What a crystallin-like surface asks of a three-helix binder

A flat protein surface that mixes greasy patches, charges and exposed backbone poses an awkward chemical problem: a binder must cover the grease without stranding the polar groups beside it. The target here is a beta/gamma crystallin 'Greek key' domain-containing protein from Actinopteri. Its site offers M56, I58 and V83 as nonpolar surface, R55, R81 and E60 as charges, and loop backbone around F52 to R55 and V83 to F87.

The binder is a 70-residue minibinder that meets this site with helices 1 and 3. All structures and binding effects described here are computed from structural models; none has been measured in a laboratory.

Target sequence: MELFEGADFADQCVEVCEDVPFLQGRGLTKNCINSLKVYGDGAWVLYEEPNFRGRMYIVERGDYSSHVEWQAQNPNIQSIRRVVNYF

Starting design: SDEEKIRQLLRLIKSYYKMVKASGKPEPREEFIRVYEKYSKKIQGKSYKEIIEILILMILKLRRIIRKIQ

The predicted pose of the binder on its target:
């Protein structure tokens, strides 16, 4: 999965292949994720707070050009994890 | 808390059902109910953490029904 700070896949990005309890420790400069691309057949859960806490959003394979695309009112994402047992 | 996460997931499921009812289409509504019943049976006897994962899987299935309406 690729996470972008800007909308429409712009600005700084980070590629993740595993659960990340603190995204901003991975080279992002802001707490904001405004677009993302999910590769493969898996699904992921995005969390507004570190350590898989706070409001959650579920994303699956595809491109999300803005945080509105995953039904979020703000772009604050600080942790992510894979959906367990998703086939 | 795990209880709060479960409430959030249940609110999302409820919002999907409202969308299905608003469509006025009987086939998506019947499919929604079948998915809901199937996953609800899996919740019995599970921990809060296991329930969260079951609800996430249910939401992923229900979202496919929602896409057919939109």
């Amino acid at each position: 999965m690729e996470l972008f700070e800007g909308a429409d896949f712009a600005d700084q990005c980070v590629e993740v292949c595993e659960d990340v309890p603190f995204l901003q420790g991975r080279g992002l400069t802001k707490n904001c994720i405004n677009s993302l691309k999910v590769y493969g057949d898996g699904a992921w859960v995005l969390y507004e707070e570190p350590n898989f806490r706070g409001r959650m959003y579920i994303v699956e394979r595809g491109d999300y050009s803005s945080h509105v695309e995953w039904q979020a009112q703000n772009p604050n994402i600080q942790s992510i994890r894979r959906v367990v047992n998703y086939f | 808390s795990d209880e709060e996460k479960i409430r959030q997931l249940l609110r999302l499921i409820k919002s999907y059902y409202k969308m299905v009812k608003a469509s006025g289409k009987p086939e998506p509504r019947e499919e929604f109910i079948r998915v809901y019943e199937k996953y609800s049976k899996k919740i019995q006897g599970k921990s809060y953490k296991e329930i969260i994962e079951i609800l996430i899987l249910m939401i992923l299935k229900l979202r496919r029904i929602i896409r057919k309406i939109q």

Each design below is made from the best design so far and compared with it.

1. Is the combination Q8L, I56R and L57F likely to be harmful to binding?

Prediction: Yes, likely very harmful, so the starting design stays in place. In it, the binder's Q8 packs on the target's R55 and M56 and hydrogen-bonds to the backbone of M56, I56 packs on I58 and V83, and L57 packs on Y86. The variant has no reliable placement on the target, so its new contacts are unknown. A plausible reason is that I56R puts a charge against nonpolar I58 and V83, though the three mutations are not separated.

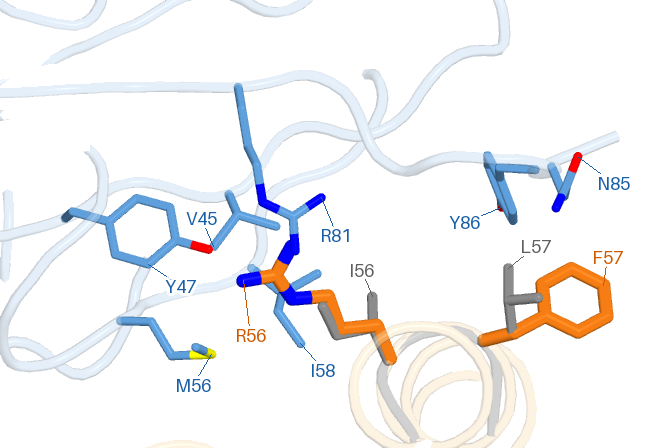
Binder mutations I56R and L57F, old side chains in gray and new ones in orange, laid onto the earlier pose beside target residues V45, Y47, M56, I58, R81, N85 and Y86 in blue. In every panel, a dashed line is a polar contact in that particular model; some don't hold up in repeat predictions, and the text doesn't count them.

2. I need a binder at least as good as the best design so far. Does the design with K5R, E53A, I56L and L57P clear that bar?

Prediction: No, it falls short, and nothing is carried forward. K5 hydrogen-bonds to the backbone of the target's F52 and packs on M56, while E53 forms a salt bridge with R81 and packs on V84. I56 and L57 cover I58, V83 and Y86. The model cannot settle how the variant docks. Alanine at 53 has no charge to offer R81, and proline at 57 tends to disrupt a helix; either may contribute.

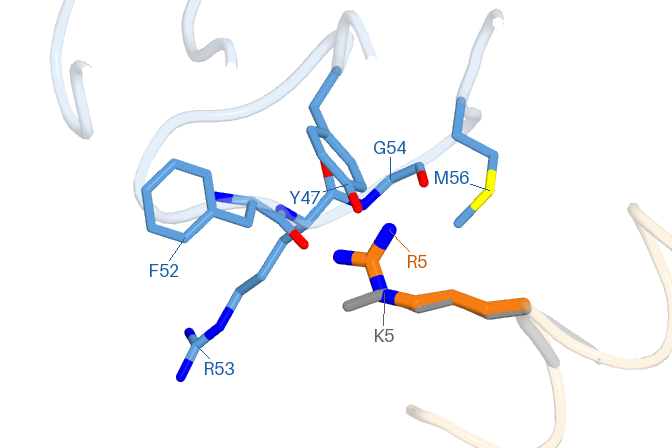
Binder mutation K5R, laid onto the earlier pose, with target residues Y47, F52, R53, G54 and M56.

3. Please excuse the basic question, but what do L9K, I56L, L60V and R63L together do to affinity for the target?

Prediction: They reduce it greatly, and the starting design remains the best. L9 packs on the target's M56, and L60 spans A43, I58, E60, V83 and Y86. R63 packs on I58, hydrogen-bonds to its backbone and pairs with E60 in a salt bridge. With the variant's docking unresolved, its replacement contacts cannot be described. R63L probably hurts by removing the positive charge that faces E60, but the other three mutations may share the blame.

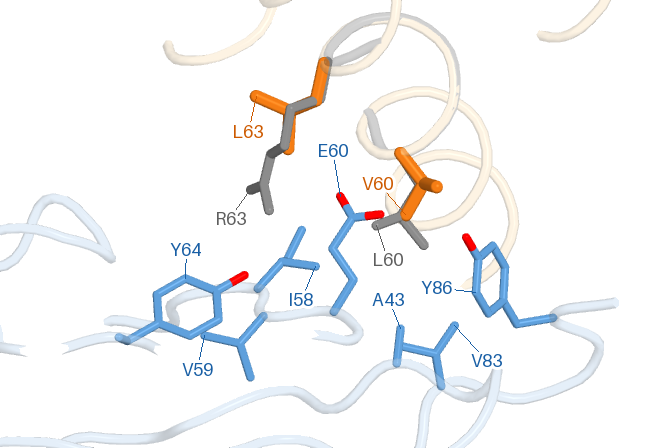
Binder mutations L60V and R63L, laid onto the earlier pose, with target residues A43, I58, V59, E60, Y64, V83 and Y86.

4. Is the set L57N, L60M and R64N a neutral change as far as binding goes?

Prediction: No, it's strongly detrimental, and the best design so far is unchanged. L57 packs on the target's Y86, L60 covers the broad patch from A43 to Y86, and R64 makes a salt bridge with E60 and a hydrogen bond to Y86. No dependable bound arrangement emerges for the variant. Neutral asparagine at 64 cannot replace arginine's charge opposite E60, which may be part of the loss.

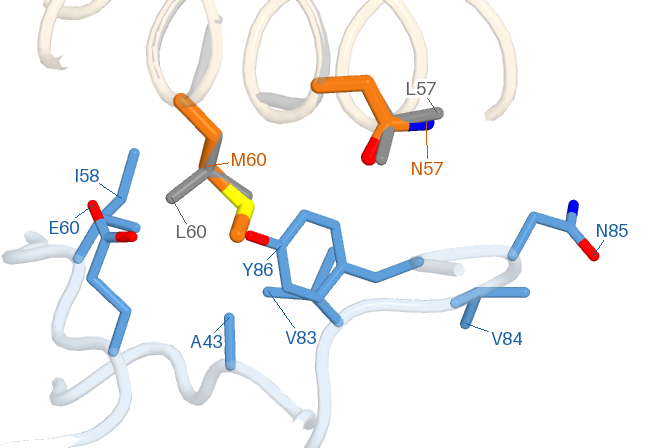
Binder mutations L60M and L57N, laid onto the earlier pose, with target residues A43, I58, E60, V83, V84, N85 and Y86.

5. Is the trio K5M, Q8E and L57W likely to be harmful to binding?

Prediction: Yes, likely harmful, so none of the three is kept. K5 and Q8 both reach target backbone, at F52 and M56 respectively, and both pack on M56. L57 rests on Y86. The variant's position on the target is too uncertain to read. Methionine at 5 has no charged or strongly polar end to satisfy the F52 backbone, a likely cost, although the larger L57W and the charged Q8E are tested alongside it.

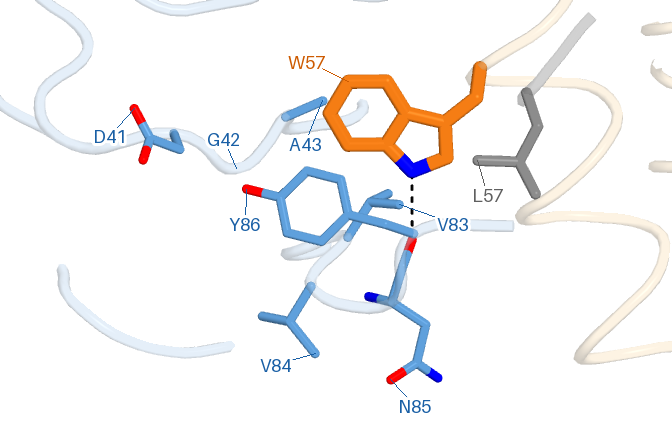
Binder mutation L57W with target residues D41, G42, A43, V83, V84, N85 and Y86.

6. I need a binder at least as good as the best design so far. Does the design with L9I, I59V and R67Q clear that bar?

Prediction: No, it falls far short, and the starting design still leads. L9 packs on the target's M56, I59 packs on I58, and R67 forms a salt bridge with E60. The modelled complex is not trustworthy enough to show what replaces them. L9I and I59V keep the nonpolar character, whereas R67Q gives up a charge facing E60, so that loss is a reasonable suspect rather than a proven cause.

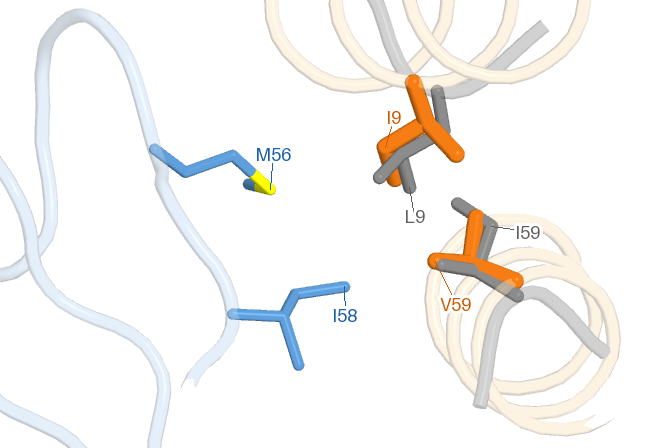
Binder mutations L9I and I59V with target residues M56 and I58.

7. Please excuse the basic question, but what do K5Q, L57Q and K61N together do to affinity for the target?

Prediction: They raise it by a large margin, and this becomes the best design so far. K5 bonds to the backbone of the target's F52; Q5 does so to F52 and G54 while still packing on M56. At 57, packing on Y86 gives way to packing on F87. Position 61 has no lasting contact before or after. E53 now also touches Y86 and I54 touches F87, while L60 and R64 lose Y86. The extra backbone bond may help, but the three mutations are not tested separately.

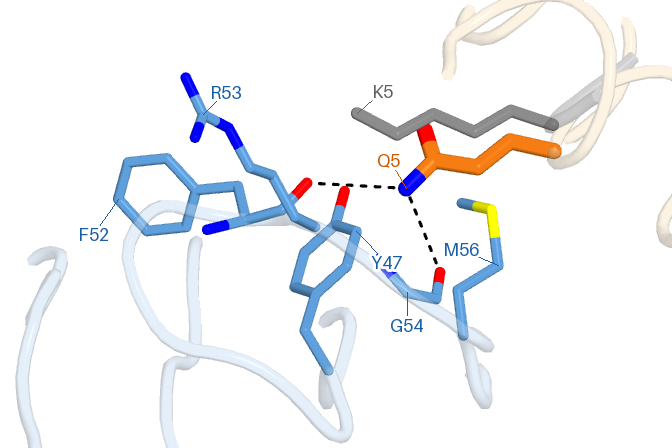
Binder mutation K5Q with target residues Y47, F52, R53, G54 and M56.

8. Is the set Q5D, R11L, L12I and I56Y a neutral change as far as binding goes?

Prediction: No, it's severely detrimental, and the design carrying Q5, Q57 and N61 stays the best. There, Q5 bonds to the F52 and G54 backbone, R11 sits near the like-charged R55 of the target, L12 only grazes Q71, and I56 packs on M56, I58 and V83. How the variant would sit is left open. I56Y asks a bulkier, partly polar side chain to fill isoleucine's place, which may not fit.

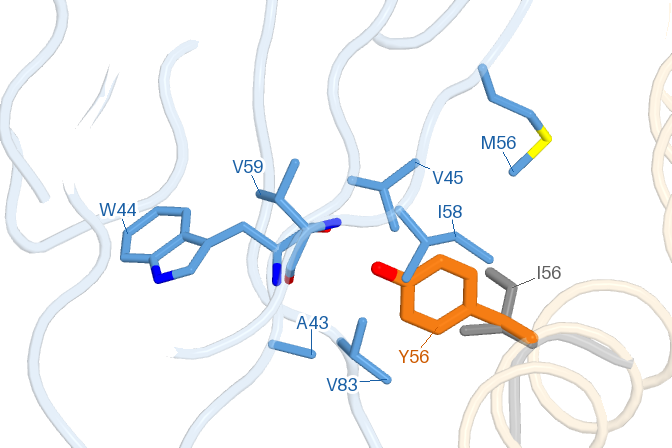
Binder mutation I56Y, laid onto the earlier pose, with target residues A43, W44, V45, M56, I58, V59 and V83.

9. Is the combination Q8N, E53W and I54F likely to be harmful to binding?

Prediction: Yes, likely very harmful, and the best design so far holds. Here the new contacts are visible. N8 keeps M56 but loses R55, and its backbone bond moves from M56 to G54. W53 packs on the target's V83, V84, N85 and F87 but gives up the salt bridge with R81, while F54 loses F87. The binder shifts, gaining an E4 salt bridge with R53 among other contacts. Losing the charge pairing at R81 probably outweighs tryptophan's added packing.

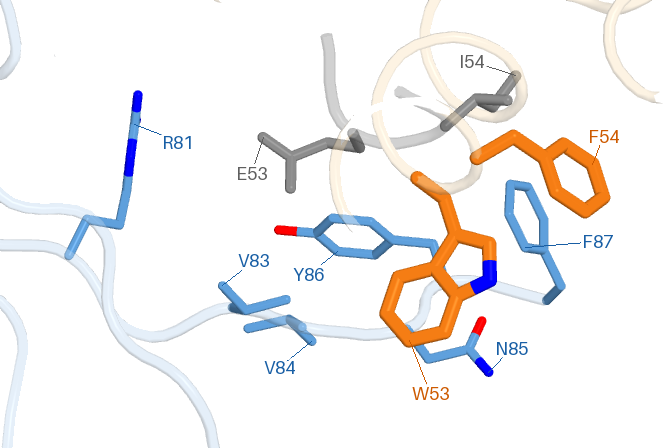
Binder mutations E53W and I54F with target residues R81, V83, V84, N85, Y86 and F87.

10. I need a binder at least as good as the best design so far. Does the design with L12E, P28L, K41R and I43A clear that bar?

Prediction: Yes, and it surpasses it, so all four mutations are carried forward. L12 merely brushes the target's Q71, and E12 has no lasting contact; positions 28, 41 and 43 touch nothing steadily before or after. The one gain is elsewhere: the binder's Q57 now hydrogen-bonds to the backbone of V84. That may help, but the contacts do not show how these distant mutations bring it about.

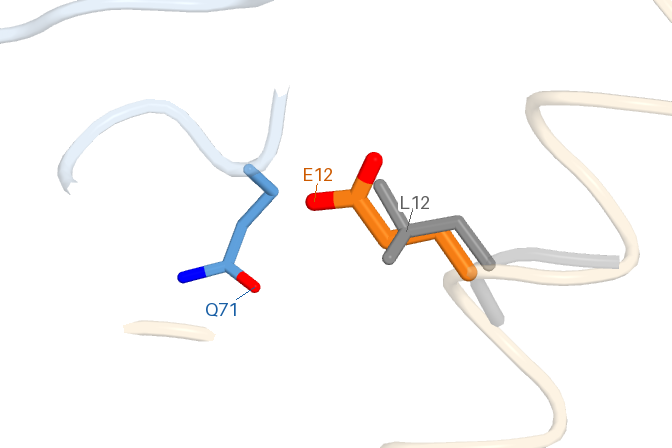
Binder mutation L12E with target residue Q71.

11. Please excuse the basic question, but what do L9W, K42M, R63W and R64H together do to affinity for the target?

Prediction: They reduce it drastically, and the best design so far is retained. In it, L9 packs on the target's M56, K42 on F87, and R63 on I58, with a bond to the I58 backbone. R63 and R64 both form salt bridges with E60. The variant yields no clear binding arrangement. R63W removes a positive charge facing E60, a likely contributor among four simultaneous mutations.

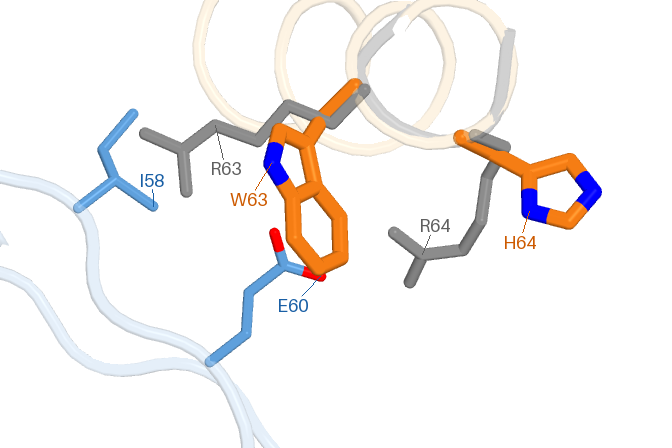
Binder mutations R63W and R64H, laid onto the earlier pose, with target residues I58 and E60.

12. Is the set R11E, R29E and I69L a neutral change as far as binding goes?

Prediction: No, it's beneficial, and the design with E11, E29 and L69 becomes the new best. None of these binder positions has a steady target contact, either before or after, and no other contact changes. Two positive charges become negative, but the contacts do not explain the gain, and the design does not reveal which mutation matters.

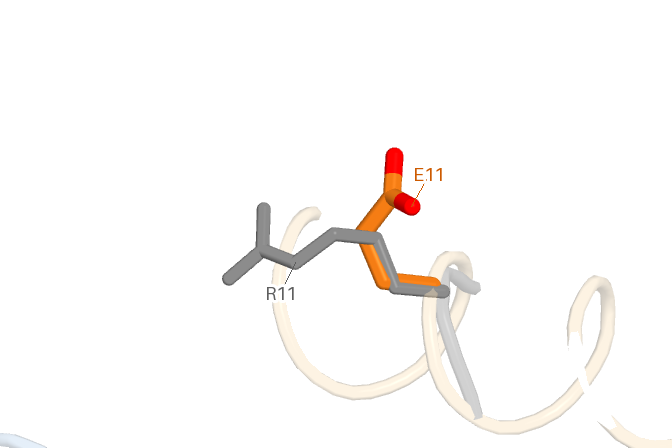
Binder mutation R11E, with no target residue close enough to be drawn.

13. Is the combination Q5V, I52V and E53Q likely to be harmful to binding?

Prediction: Yes, likely very harmful, so Q5, I52 and E53 remain. V5 still packs on the target's M56 but loses the bonds to the F52 and G54 backbone. Q53 loses the salt bridge with R81, V52 keeps only a glancing touch on M56, and the unchanged Q8 no longer packs on M56. The likeliest reason is lost polar pairing: valine cannot hydrogen-bond through its side chain, and glutamine carries no charge for R81.

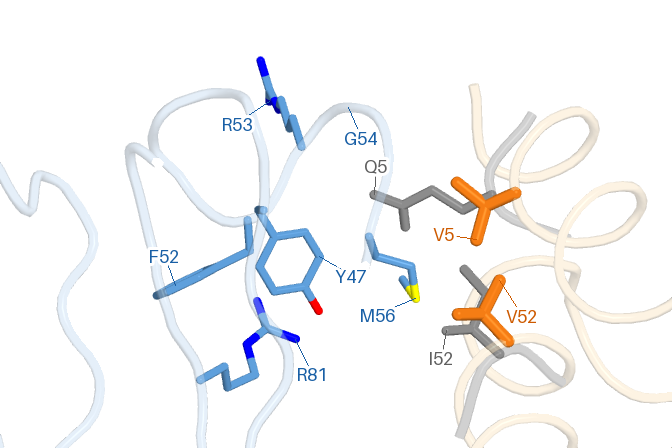
Binder mutations Q5V and I52V with target residues Y47, F52, R53, G54, M56 and R81.

14. I need a binder at least as good as the best design so far. Does the design with Q8Y, Q57Y and L60I clear that bar?

Prediction: No, it falls far short, and it is set aside. Y57 actually gains contacts, packing on the target's V83, V84, N85 and F87 and bonding to the backbone of V84, N85 and Y86. Y8, however, keeps only R55, losing M56 and its backbone bond. I60 trades A43 for V83. The loss at position 8 may outweigh the gains at 57, so a longer contact list is no guarantee of stronger predicted binding.

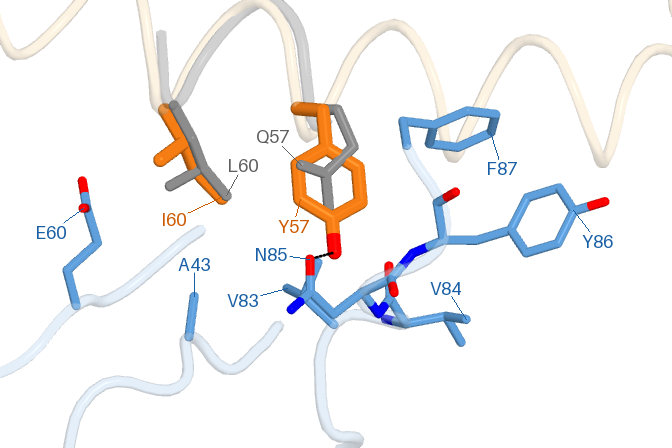
Binder mutations Q57Y and L60I with target residues A43, E60, V83, V84, N85, Y86 and F87.

15. Please excuse the basic question, but what do E4A, E30R and N61R together do to affinity for the target?

Prediction: They leave it about the same, and the best design so far is kept without them. E4, E30 and N61 have no steady contact with the target, and neither do A4, R30 and R61. That fits the flat result: these side chains change in charge, but away from the working contacts.

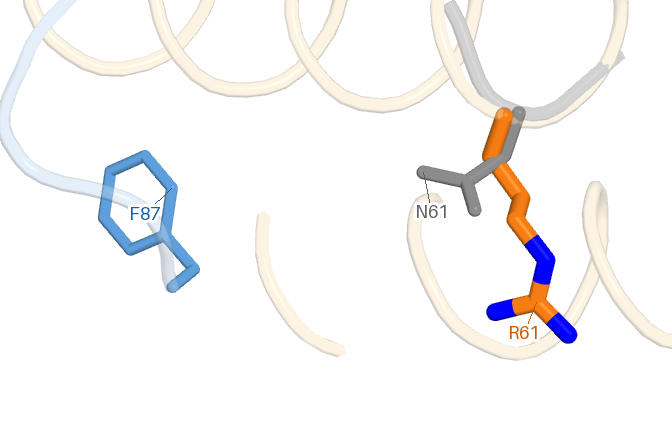
Binder mutation N61R with target residue F87.

16. Is the set Q57H, L60N and R67K a neutral change as far as binding goes?

Prediction: No, it's highly detrimental, and the best design so far stands. Q57 bonds to the backbone of the target's V84 and packs on N85, L60 packs on A43, I58 and E60, and R67 pairs with E60. The variant's contacts remain unknown for want of a convincing docked model. L60N puts a polar side chain where leucine covers nonpolar surface, a probable cost; R67K at least keeps the positive charge.

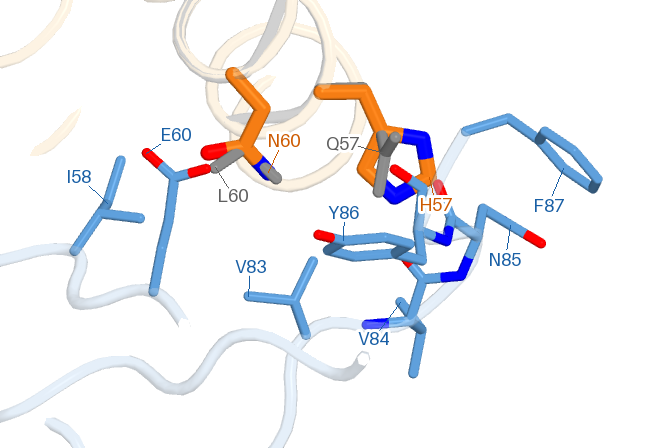
Binder mutations L60N and Q57H, laid onto the earlier pose, with target residues I58, E60, V83, V84, N85, Y86 and F87.

17. Is the combination Q5F, Q8H, I59L and L60M likely to be harmful to binding?

Prediction: Yes, likely very harmful, and no mutation is adopted. Q5 and Q8 together bond to the backbone of the target's F52, G54 and M56, while I59 and L60 cover I58 and its surroundings. Nothing firm can be said about where the variant's side chains land. Q5F removes a polar side chain that serves two backbone positions, which may matter more than the nonpolar swaps at 59 and 60.

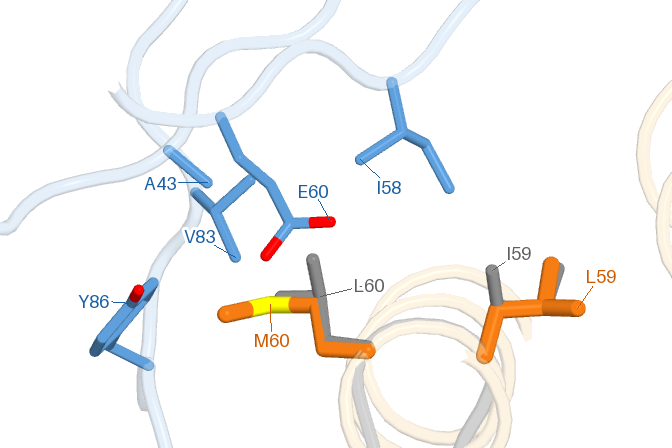
Binder mutations L60M and I59L, laid onto the earlier pose, with target residues A43, I58, E60, V83 and Y86.

18. I need a binder at least as good as the best design so far. Does the design with I56V, N61Q and R67D clear that bar?

Prediction: No, it falls short, so I56, N61 and R67 stay. V56 keeps the target's I58 and V83 but loses M56, which I52 picks up instead. D67 loses the salt bridge with E60, although R64 forms one. Position 61 remains without a steady contact. Setting a negative D67 near the negative E60 is a likely reason for the decline, with the smaller V56 perhaps adding to it.

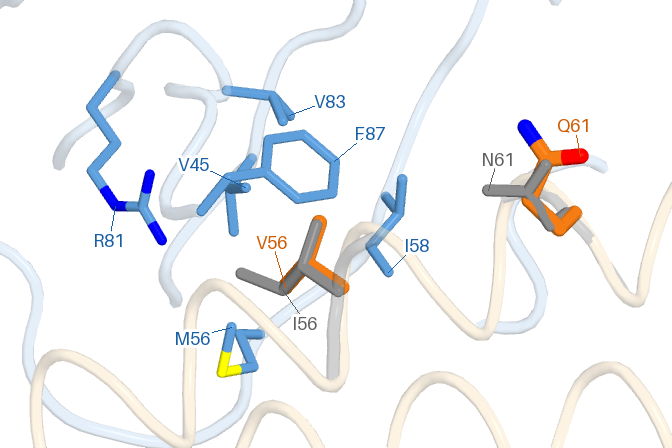
Binder mutations I56V and N61Q with target residues V45, M56, I58, R81, V83 and F87.

19. Please excuse the basic question, but what do I56F, Q57V, L60F and R63L together do to affinity for the target?

Prediction: They reduce it severely, and the best design so far is unchanged. I56 packs on the target's M56, I58 and V83, L60 on A43, I58 and E60, and Q57 bonds to the V84 backbone. R63 holds both I58 and E60. The variant cannot be placed with confidence. Q57V and R63L replace polar or charged partners with nonpolar ones, a plausible weakness, while the two phenylalanines add bulk whose effect is not isolated.

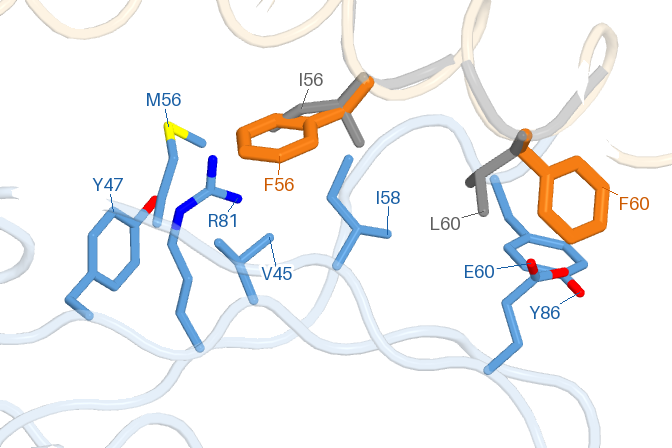
Binder mutations I56F and L60F, laid onto the earlier pose, with target residues V45, Y47, M56, I58, E60, R81 and Y86.

The overall best is the design reached in trial 12, predicted to bind far better than the starting design. It combines the mutations of trials 7, 10 and 12.

Final design: SDEEQIRQLLEEIKSYYKMVKASGKPELEEEFIRVYEKYSRKAQGKSYKEIIEILIQMILNLRRIIRKLQ

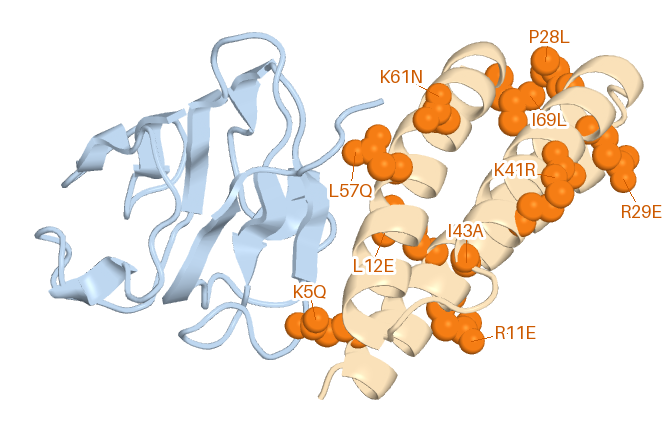
The whole final complex, target in pale blue and binder in pale orange, with side chains that differ from the starting design shown as orange spheres.

What does this target want from a binder? The predictions favor a nonpolar core with polar partners around it. On the binder, L9, I56, I59 and L60 cover the target's M56, I58 and A43, with I56 also reaching V83. Every replacement tried at these four positions sits in a losing design, including conservative ones, but always with other mutations, so the exact shape each position needs remains uncertain.

Around that core, the predictions favor glutamine at 5 and 8, where it reaches the loop backbone and still packs on M56. Q57 suits the V84 backbone in the final design, though tyrosine makes even more contacts there in a losing one. A negative E53 matches the target's R81, and positive R63 and R67 match E60. Avoid removing or reversing these charges, and avoid giving up backbone hydrogen bonds for grease alone.

Positions outside the contacts are more forgiving but not irrelevant: the changes in trials 10 and 12 are predicted to help for reasons the contacts leave largely unexplained, while those in trial 15 make little difference.